# Design of a minibinder against the pyocin activator protein PrtN from Pseudoalteromonas

Target sequence: MTTLNLSIPAPILTFEAYAQLTGEKTRDIINAVAVGKLPVYIPPHPPTQNTARVKKYINVLAIYIAAAESANIELNIA

Starting binder sequence: SNTTENVTVPPVPGAPTEPLTLTVRVKIATEEEEEDALFEALLRFLRRLRELRVAEAVAERLKRMPGLSPRARRTLRRIERLVRELQ

In silico complex, binder last:
Amino acid sequence: MTTLNLSIPAPILTFEAYAQLTGEKTRDIINAVAVGKLPVYIPPHPPTQNTARVKKYINVLAIYIAAAESANIELNIA
Amino acid sequence: SNTTENVTVPPVPGAPTEPLTLTVRVKIATEEEEEDALFEALLRFLRRLRELRVAEAVAERLKRMPGLSPRARRTLRRIERLVRELQ
Repeated sequence: MTTLNLSIPAPILTFEAYAQLTGEKTRDIINAVAVGKLPVYIPPHPPTQNTARVKKYINVLAIYIAAAESANIELNIA
Repeated sequence: SNTTENVTVPPVPGAPTEPLTLTVRVKIATEEEEEDALFEALLRFLRRLRELRVAEAVAERLKRMPGLSPRARRTLRRIERLVRELQ
């Protein structure tokens, strides 16, 4: 049995960091989020804070889980 | 034989301090089919991820594996094509 261990940078990334990971421009990541193509993580914030002003991140872990399921790959998180 | 291949994606600026390790495993019926199935599953996975740095790191590691079957070598060339398409 052959096992490939993949070490990723983090379970969430800023839009800029995710753009570097994908090789795309940050603007393309922003646009993909805006049209609902990428999963977003919004950190906990006060209930009175305008959510439009809360810094958002790419939910990278969600992307890897979905890709692994589609590829029929067993994904183990350590 | 049982082997483990480790691929580490280089750190990106702005990431948290601790990377998360994900283990990719493919269940296989025979040693030759295991390698072919692994490479094909990796191609599907990388196509779904569309992450240049990950595809590069995986391709670079697989190129160093000795004794690849002709089918695994063809799949590796497809992974390399994916890397070029993502650039």

All structures and binding outcomes described here were predicted by computation rather than measured.

## 1. V12->S and L52->P

Predicted affinity for the V12->S, L52->P variant dropped sharply, and no reliable complex was obtained. Binder loop residue V12 had packed against target P9 and A17, while L52, in helix 2, had formed backbone hydrogen bonds with target L21 and T22. Serine offers less nonpolar surface, and proline lacks a backbone NH, so either could have contributed. The starting sequence remained the working design, meaning the best so far, which was replaced only when a variant improved on it.

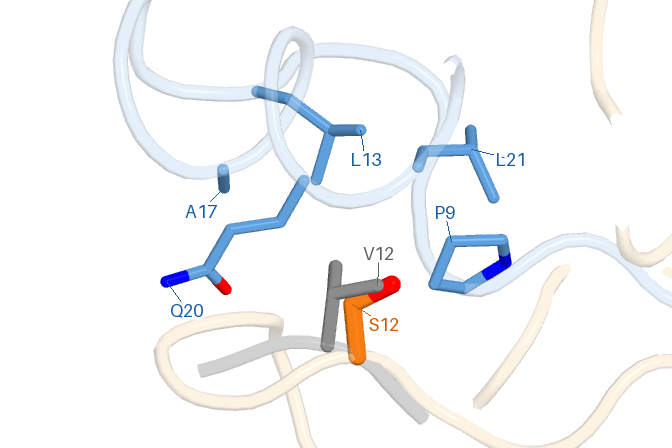
V12->S near target P9, A17 and Q20, with the old side chain in gray, the new one in orange and target residues in blue. Dashes in these pictures mark polar contacts in a single prediction; the discussion ignores those that don't recur across predictions.

## 2. V9->M and E34->S

The V9->M, E34->S variant was predicted to be a far worse binder than the working design, with no dependable pose. Binder loop residue V9 had bonded to the backbone of target S7 and rested on P9. E34, in helix 1, had touched target M1 and hydrogen-bonded to the T2 backbone. Serine was probably too short to reach that far, and flexible methionine may have supported the extended backbone less well than valine.

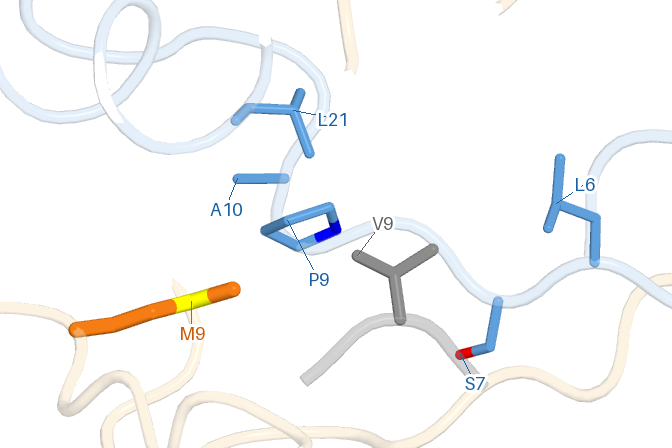
V9->M laid onto the earlier pose, near target L6, S7 and P9.

## 3. P13->A and F45->K

With P13->A and F45->K, modelled affinity fell far below that of the working design, and the binder could not be placed reliably. Binder F45, in helix 1, had covered target Y64, A67, A68 and I73, a largely hydrophobic surface where a charged lysine would be expected to fit poorly. Replacing loop residue P13, which had lain against target Q20, may also have loosened the loop.

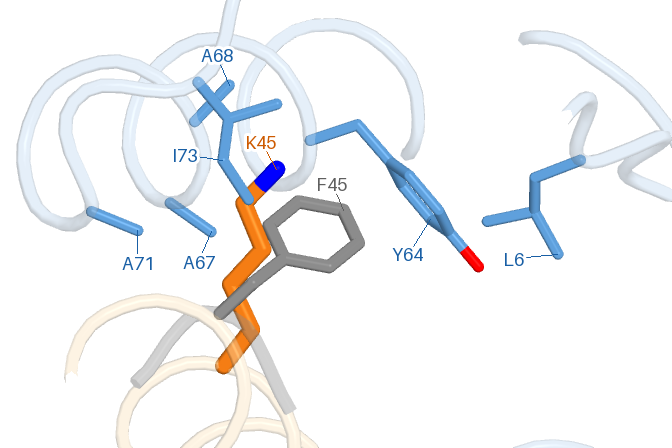
F45->K laid onto the earlier pose, beside target Y64, A67, A68 and I73.

## 4. N2->D and P10->Y

Changed by N2->D and P10->Y, the binder was expected to bind much less strongly. No credible complex emerged. Binder N2, in strand 1, had hydrogen-bonded to the backbone of target M1, and aspartate lacks its side-chain hydrogen-bond donor. Loop residue P10 had only grazed target P9. These modest contacts did not readily explain so large a loss.

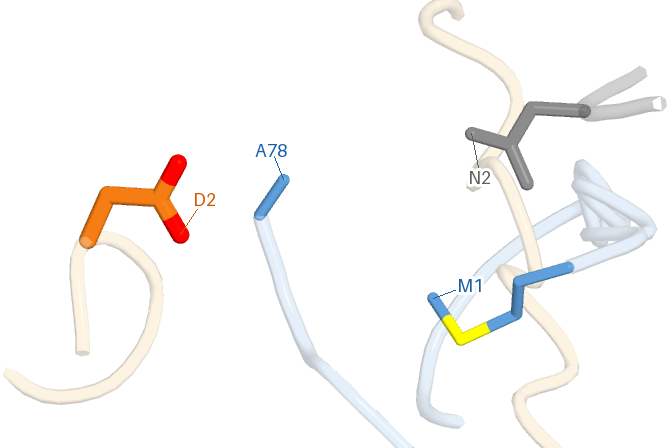
N2->D laid onto the earlier pose, with target M1 and A78.

## 5. G14->K and E51->D

The G14->K, E51->D design was predicted to be far looser than the working design, and its placement was uncertain. Binder loop residue E51 had hydrogen-bonded to target Y18 and Y64 and packed against L21 and Y64. Aspartate keeps the charge but, being one carbon shorter, may not have reached both tyrosines. G14 had scarcely met target T14, although losing a glycine could have strained its loop.

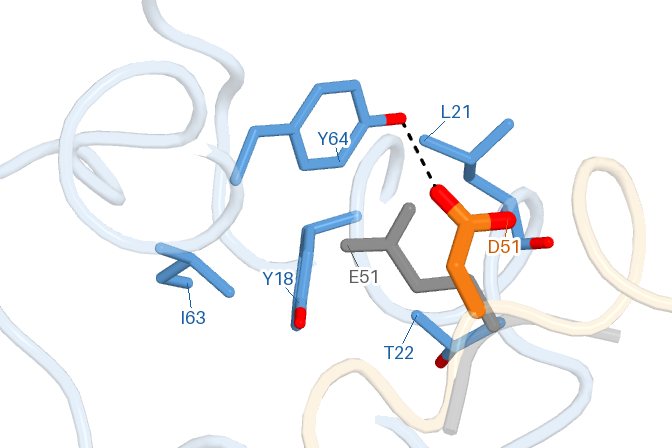
E51->D beside target Y18, L21 and Y64.

## 6. T21->A and L22->K

The predicted consequence of T21->A and L22->K for complex formation was little or no difference. Both lay in binder strand 2, where T21 had paired with the backbone of target A78, and L22 had paired with L6 while packing against I8, Y64, L75 and I77. The pose shifted, leaving both new residues only brushing the target around P9 and A10. Binder L20 lost its contacts with target I8 and P11, but binder V26 gained target L75, and K27 gained T3 and N76. The new arrangement may have offset the losses, so this was no evidence that lysine suited the leucine's site. Neither change was kept.

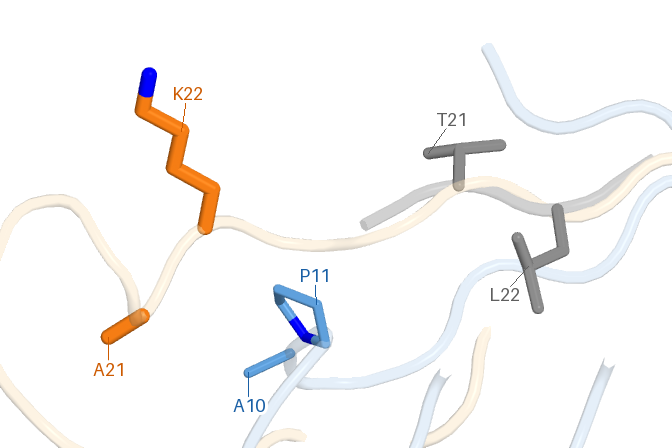
L22->K and T21->A near target A10 and P11, with the old binder laid onto the new pose.

## 7. L49->Q and R50->Q

Computed affinity for the L49->Q, R50->Q variant went down steeply, leaving no trustworthy pose. Binder L49, in helix 1, had packed against I63, Y64 and A67 on a target helix, whereas loop residue R50 had made only glancing contact with target T22. A polar amide on that hydrophobic face was a plausible cause, though the changes were not tested separately.

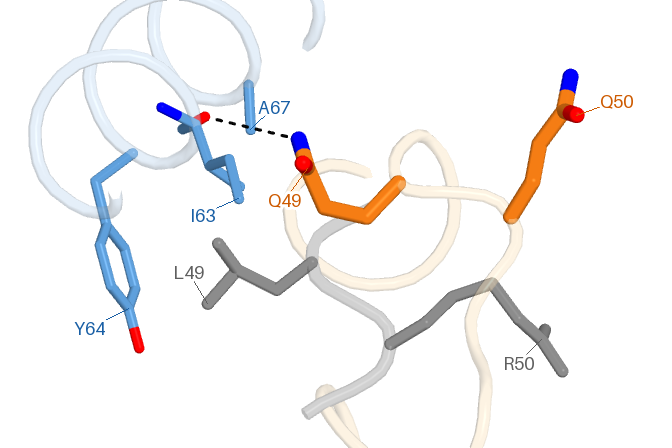
L49->Q and R50->Q, shown with target I63, Y64 and A67.

## 8. N6->T and V12->S

The N6->T, V12->S variant was a worse predicted binder than the working design. In binder strand 1, T6 packed against target N5 in place of the hydrogen bond made by N6. In the loop, S12 kept target A17 but lost P9, and binder P16 left target A10. New contacts from binder V24 to target L6 and from binder K27 to target E74 apparently did not compensate. Because a pose survived with S12, the collapse in design 1 may have owed more to L52->P.

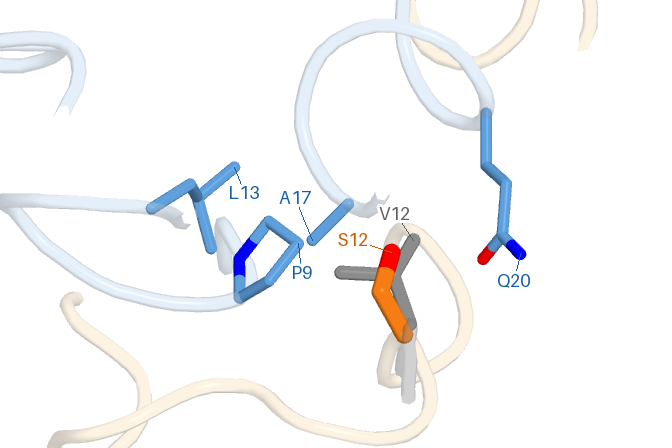
V12->S near target P9, L13 and A17.

## 9. L42->H and R53->D

For the L42->H, R53->D variant, predicted affinity fell greatly, and no well-defined complex formed in the model. Binder L42, in helix 1, had rested on target L4, a nonpolar partner likely less suited to histidine. R53, in helix 2, had both packed against target L21 and bonded to its backbone. Aspartate reversed the charge and shortened the side chain, which may have disturbed this junction.

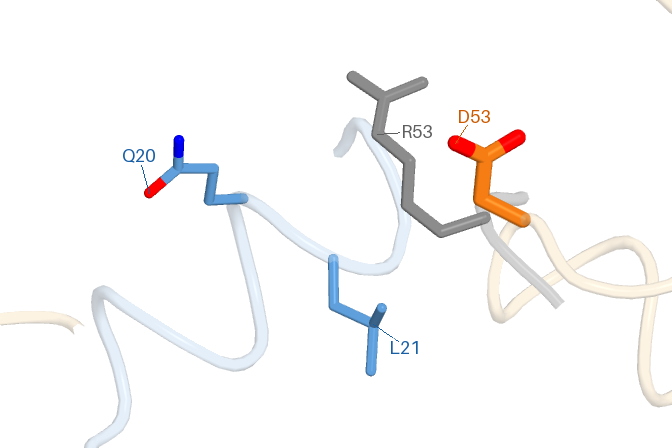
R53->D beside target Q20 and L21.

## 10. E5->K and E34->L

Carrying E5->K and E34->L, the binder was expected to hold the target far more weakly. Its position could not be established. Binder E5, in strand 1, had paired with target T3 and N5 through its backbone, which lysine could also do in principle. Leucine, however, could not reproduce the side-chain hydrogen bond from binder E34 to the target T2 backbone. This echoed design 2, although both designs carried a second change.

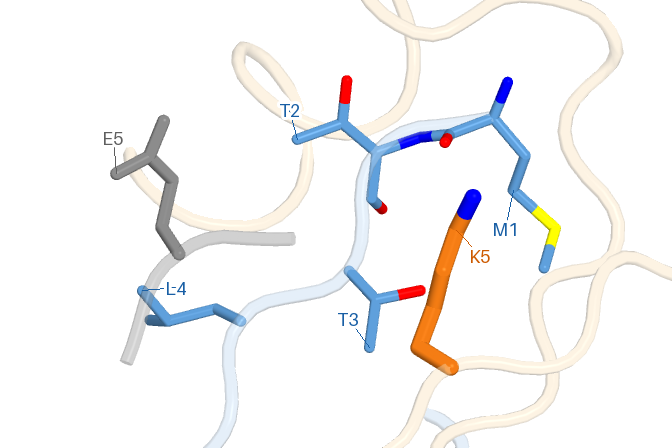
E5->K laid onto the earlier pose, alongside target M1 to L4.

## 11. E18->W and P19->T

The E18->W, P19->T design was computed to be much looser than the working design and lacked a convincing pose. Both binder residues lay in the loop before strand 2, with P19 resting on target P9 and E18 hardly reaching it. So little contact did not account for the result; a bulky tryptophan or the loss of proline's rigidity may have reshaped the loop.

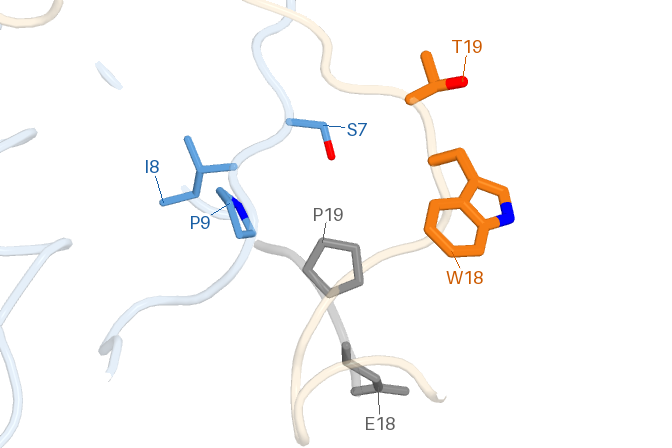
E18->W and P19->T laid onto the earlier pose, near target S7, I8 and P9.

## 12. V12->D and P16->W

The modelled effect of V12->D and P16->W on complex formation was a large loss, with no reliable binding geometry. In the binder loop, V12 had contacted target P9 and A17, and P16 had contacted A10. Aspartate put a charge at a nonpolar site where serine had also accompanied poorer predictions, and tryptophan may have been too large to replace the compact proline.

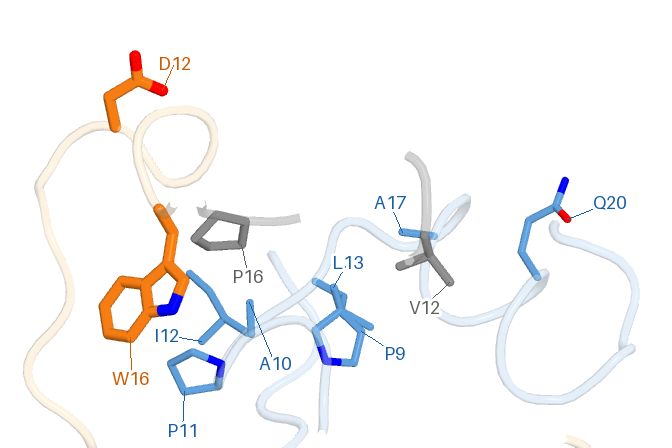
P16->W and V12->D beside target P9 to L13 and A17.

## 13. E5->P and V7->A

Predicted affinity for the E5->P, V7->A variant decreased greatly, and the pose was unresolved. Together, these residues of binder strand 1 had formed backbone hydrogen bonds with target T3, N5 and S7, and V7 had packed against L4 and L6. Proline removes a backbone donor, while alanine offers less packing and favors strands less than valine. Both could have weakened the shared sheet.

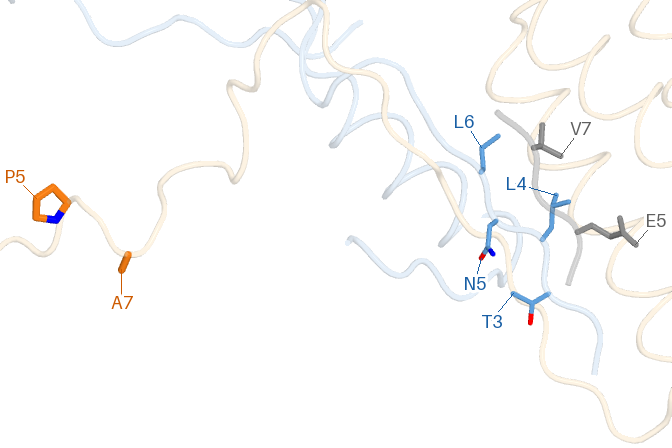
V7->A and E5->P laid onto the earlier pose, alongside target T3 to L6.

## 14. V24->T and L49->H

The V24->T, L49->H variant was a much poorer predicted binder than the working design and had no credible placement. Binder V24, in strand 2, had paired with the backbone of target L4 and packed against L4 and I73. Threonine has a similar shape but brings a hydroxyl into that nonpolar setting. Histidine at binder position 49, like glutamine before it, probably matched target I63, Y64 and A67 less well than leucine.

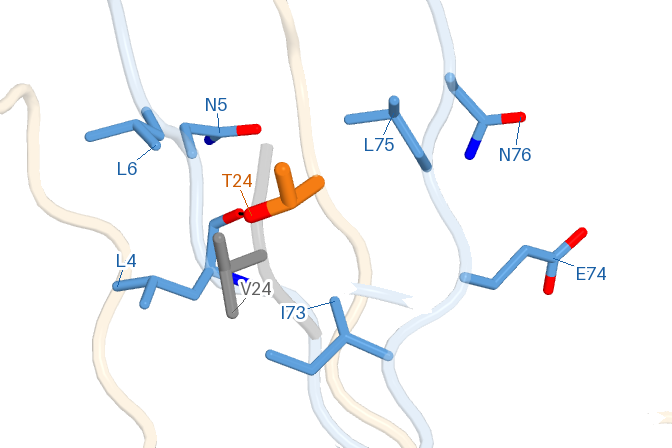
V24->T with target L4, L6, I73 and L75.

## 15. T3->I and E51->R

With T3->I and E51->R, computed affinity dropped far below that of the working design, and no dependable complex was found. Binder T3, in strand 1, had made backbone bonds to target M1 and T3, which isoleucine should permit. Arginine replaced the carboxylate of binder E51 with a larger, positive group, probably unable to accept hydrogen bonds from target Y18 and Y64. Taken with design 5, this suggested that both reach and charge mattered there.

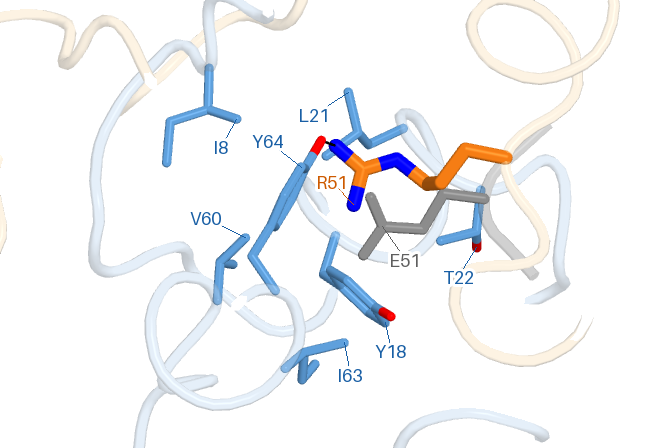
E51->R beside target Y18, L21 and Y64.

## 16. N6->Q and R53->L

After N6->Q and R53->L, the binder was predicted to bind far less strongly, without a well-supported pose. Glutamine lengthened binder N6 and may have misplaced its hydrogen bond to target N5. Leucine could in principle have kept both the backbone bond and the packing of binder R53 with target L21, so those contacts left the size of the loss unexplained.

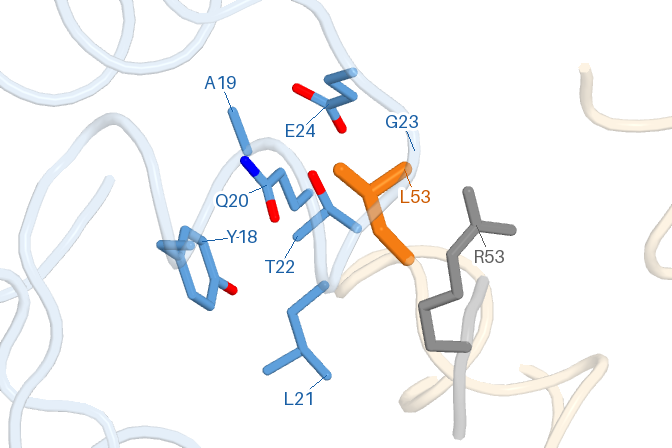
R53->L laid onto the earlier pose, near target Q20, L21 and T22.

## 17. L20->Y and F45->H

The L20->Y, F45->H design was expected to be far looser than the working design, and it could not be positioned with confidence. Binder L20, in strand 2, had bonded to the backbone of target I8 and nestled among I8, P11 and I77, where tyrosine may have been too bulky. Histidine kept a ring at binder position 45 but, like lysine earlier, was probably too polar for the patch around target A68 and I73.

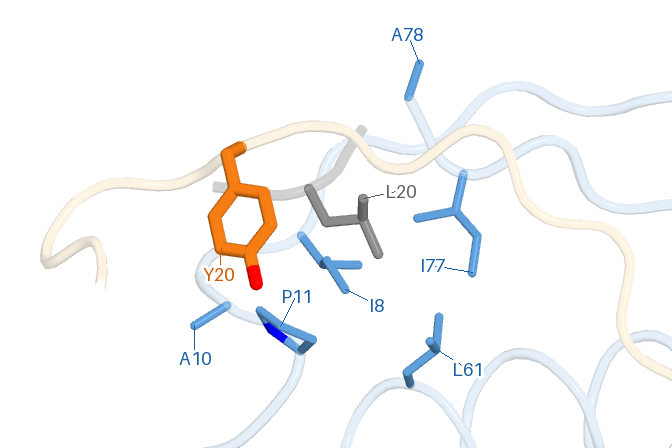
L20->Y near target I8, P11 and I77.

## 18. V26->D and R48->A

The predicted consequence of V26->D and R48->A for complex formation was a large gain. In binder helix 1, A48 still packed against target A67 but gave up the packing and hydrogen bond that R48 had made with S70. Binder V26, in strand 2, had only skimmed target M1, T2 and I73, and D26 lay just within reach of N72. Its neighbor K27, however, newly packed against target N72, I73 and E74. The gain may have come from this local rearrangement or from removing a long, flexible arginine, and neither change could be credited alone. This variant became the working design.

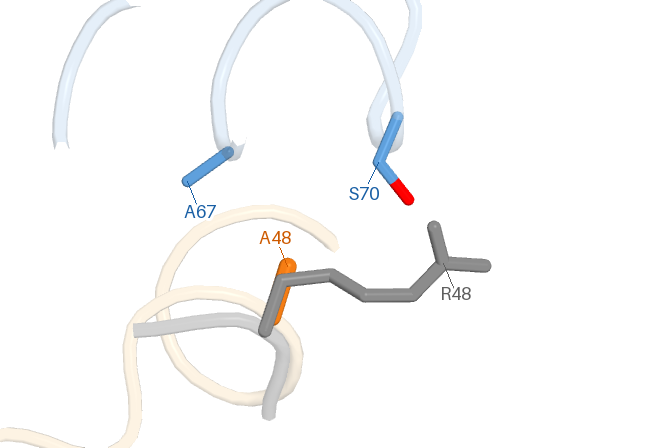
R48->A beside target A67 and S70.

## 19. L20->I and T23->S

Predicted affinity for the L20->I, T23->S variant went up relative to the new working design. In binder strand 2, I20 preserved the backbone bond to target I8 and the packing against I8 and P11. S23 kept the backbone bond to target N76 but lost threonine's hydrogen bond to N5. Elsewhere, binder T21 gained a hydrogen bond to target S7 and packing on A78, binder E51 packed against target Y18, and binder L22 lost contact with target I8. Isoleucine's preference for strands may have helped, though the two contributions were not separated. Both changes were kept.

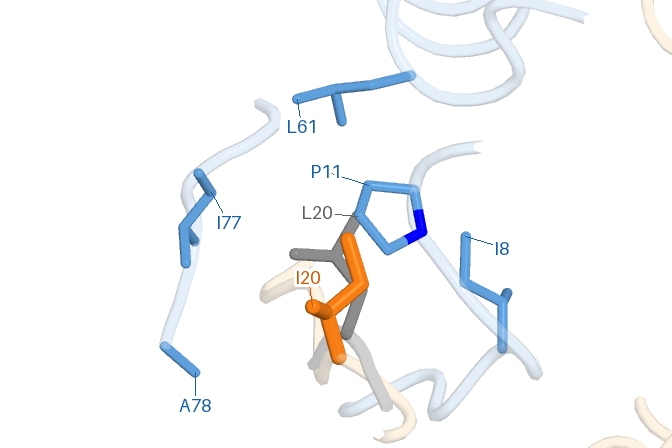
L20->I near target I8, P11 and I77.

## The final design and what the predictions favored

Design 19 was the best overall, carrying L20->I, T23->S, V26->D and R48->A. It had a confidently modelled interface and was predicted to bind far better than the starting design.

Final binder sequence: SNTTENVTVPPVPGAPTEPITLSVRDKIATEEEEEDALFEALLRFLRALRELRVAEAVAERLKRMPGLSPRARRTLRRIERLVRELQ

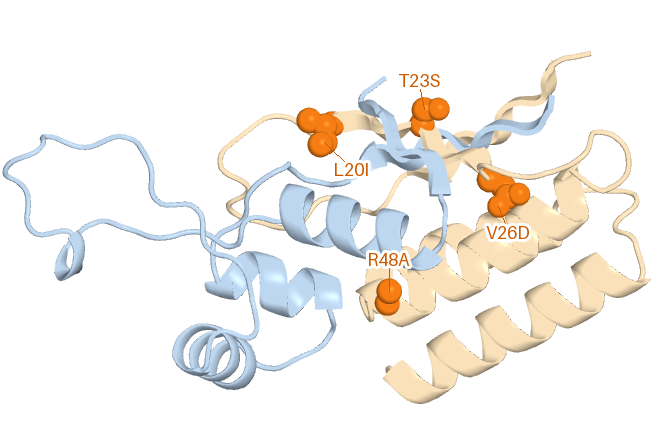
The final complex, with the target in pale blue, the binder in pale orange and side chains differing from the start as orange spheres.

The predictions favored a binder that completed a sheet with the target. Binder residues 1 to 9 paired with target M1 to S7, while residues 20 to 27 paired with target L4 to I8 and N72 to A78. Because all changes came in pairs, preferences at single positions remained inferences.

Nonpolar side chains were favored over the target's hydrophobic surfaces: binder V7, V24 and L42 on target L4; binder I20 on target I8 and P11; binder L22 on target Y64, L75 and I77; and binder F45 and L49 on the target helix around Y64 and A67. The clearest polar preferences were binder E51, bridging target Y18 and Y64, and binder E34, reaching the target's N-terminal backbone, with N6 also best left bonded to target N5. At the periphery, the best design had a small residue at binder position 48 and aspartate at 26, with K27 against target N72 to E74.

The predictions argued against polar or charged groups at binder positions 12, 24, 42, 45 and 49, a bulky aromatic at 20, and proline where the backbone bonded to the target. Designs that replaced E34, E51 or R53, or altered the proline-rich loop, also all lost predicted affinity.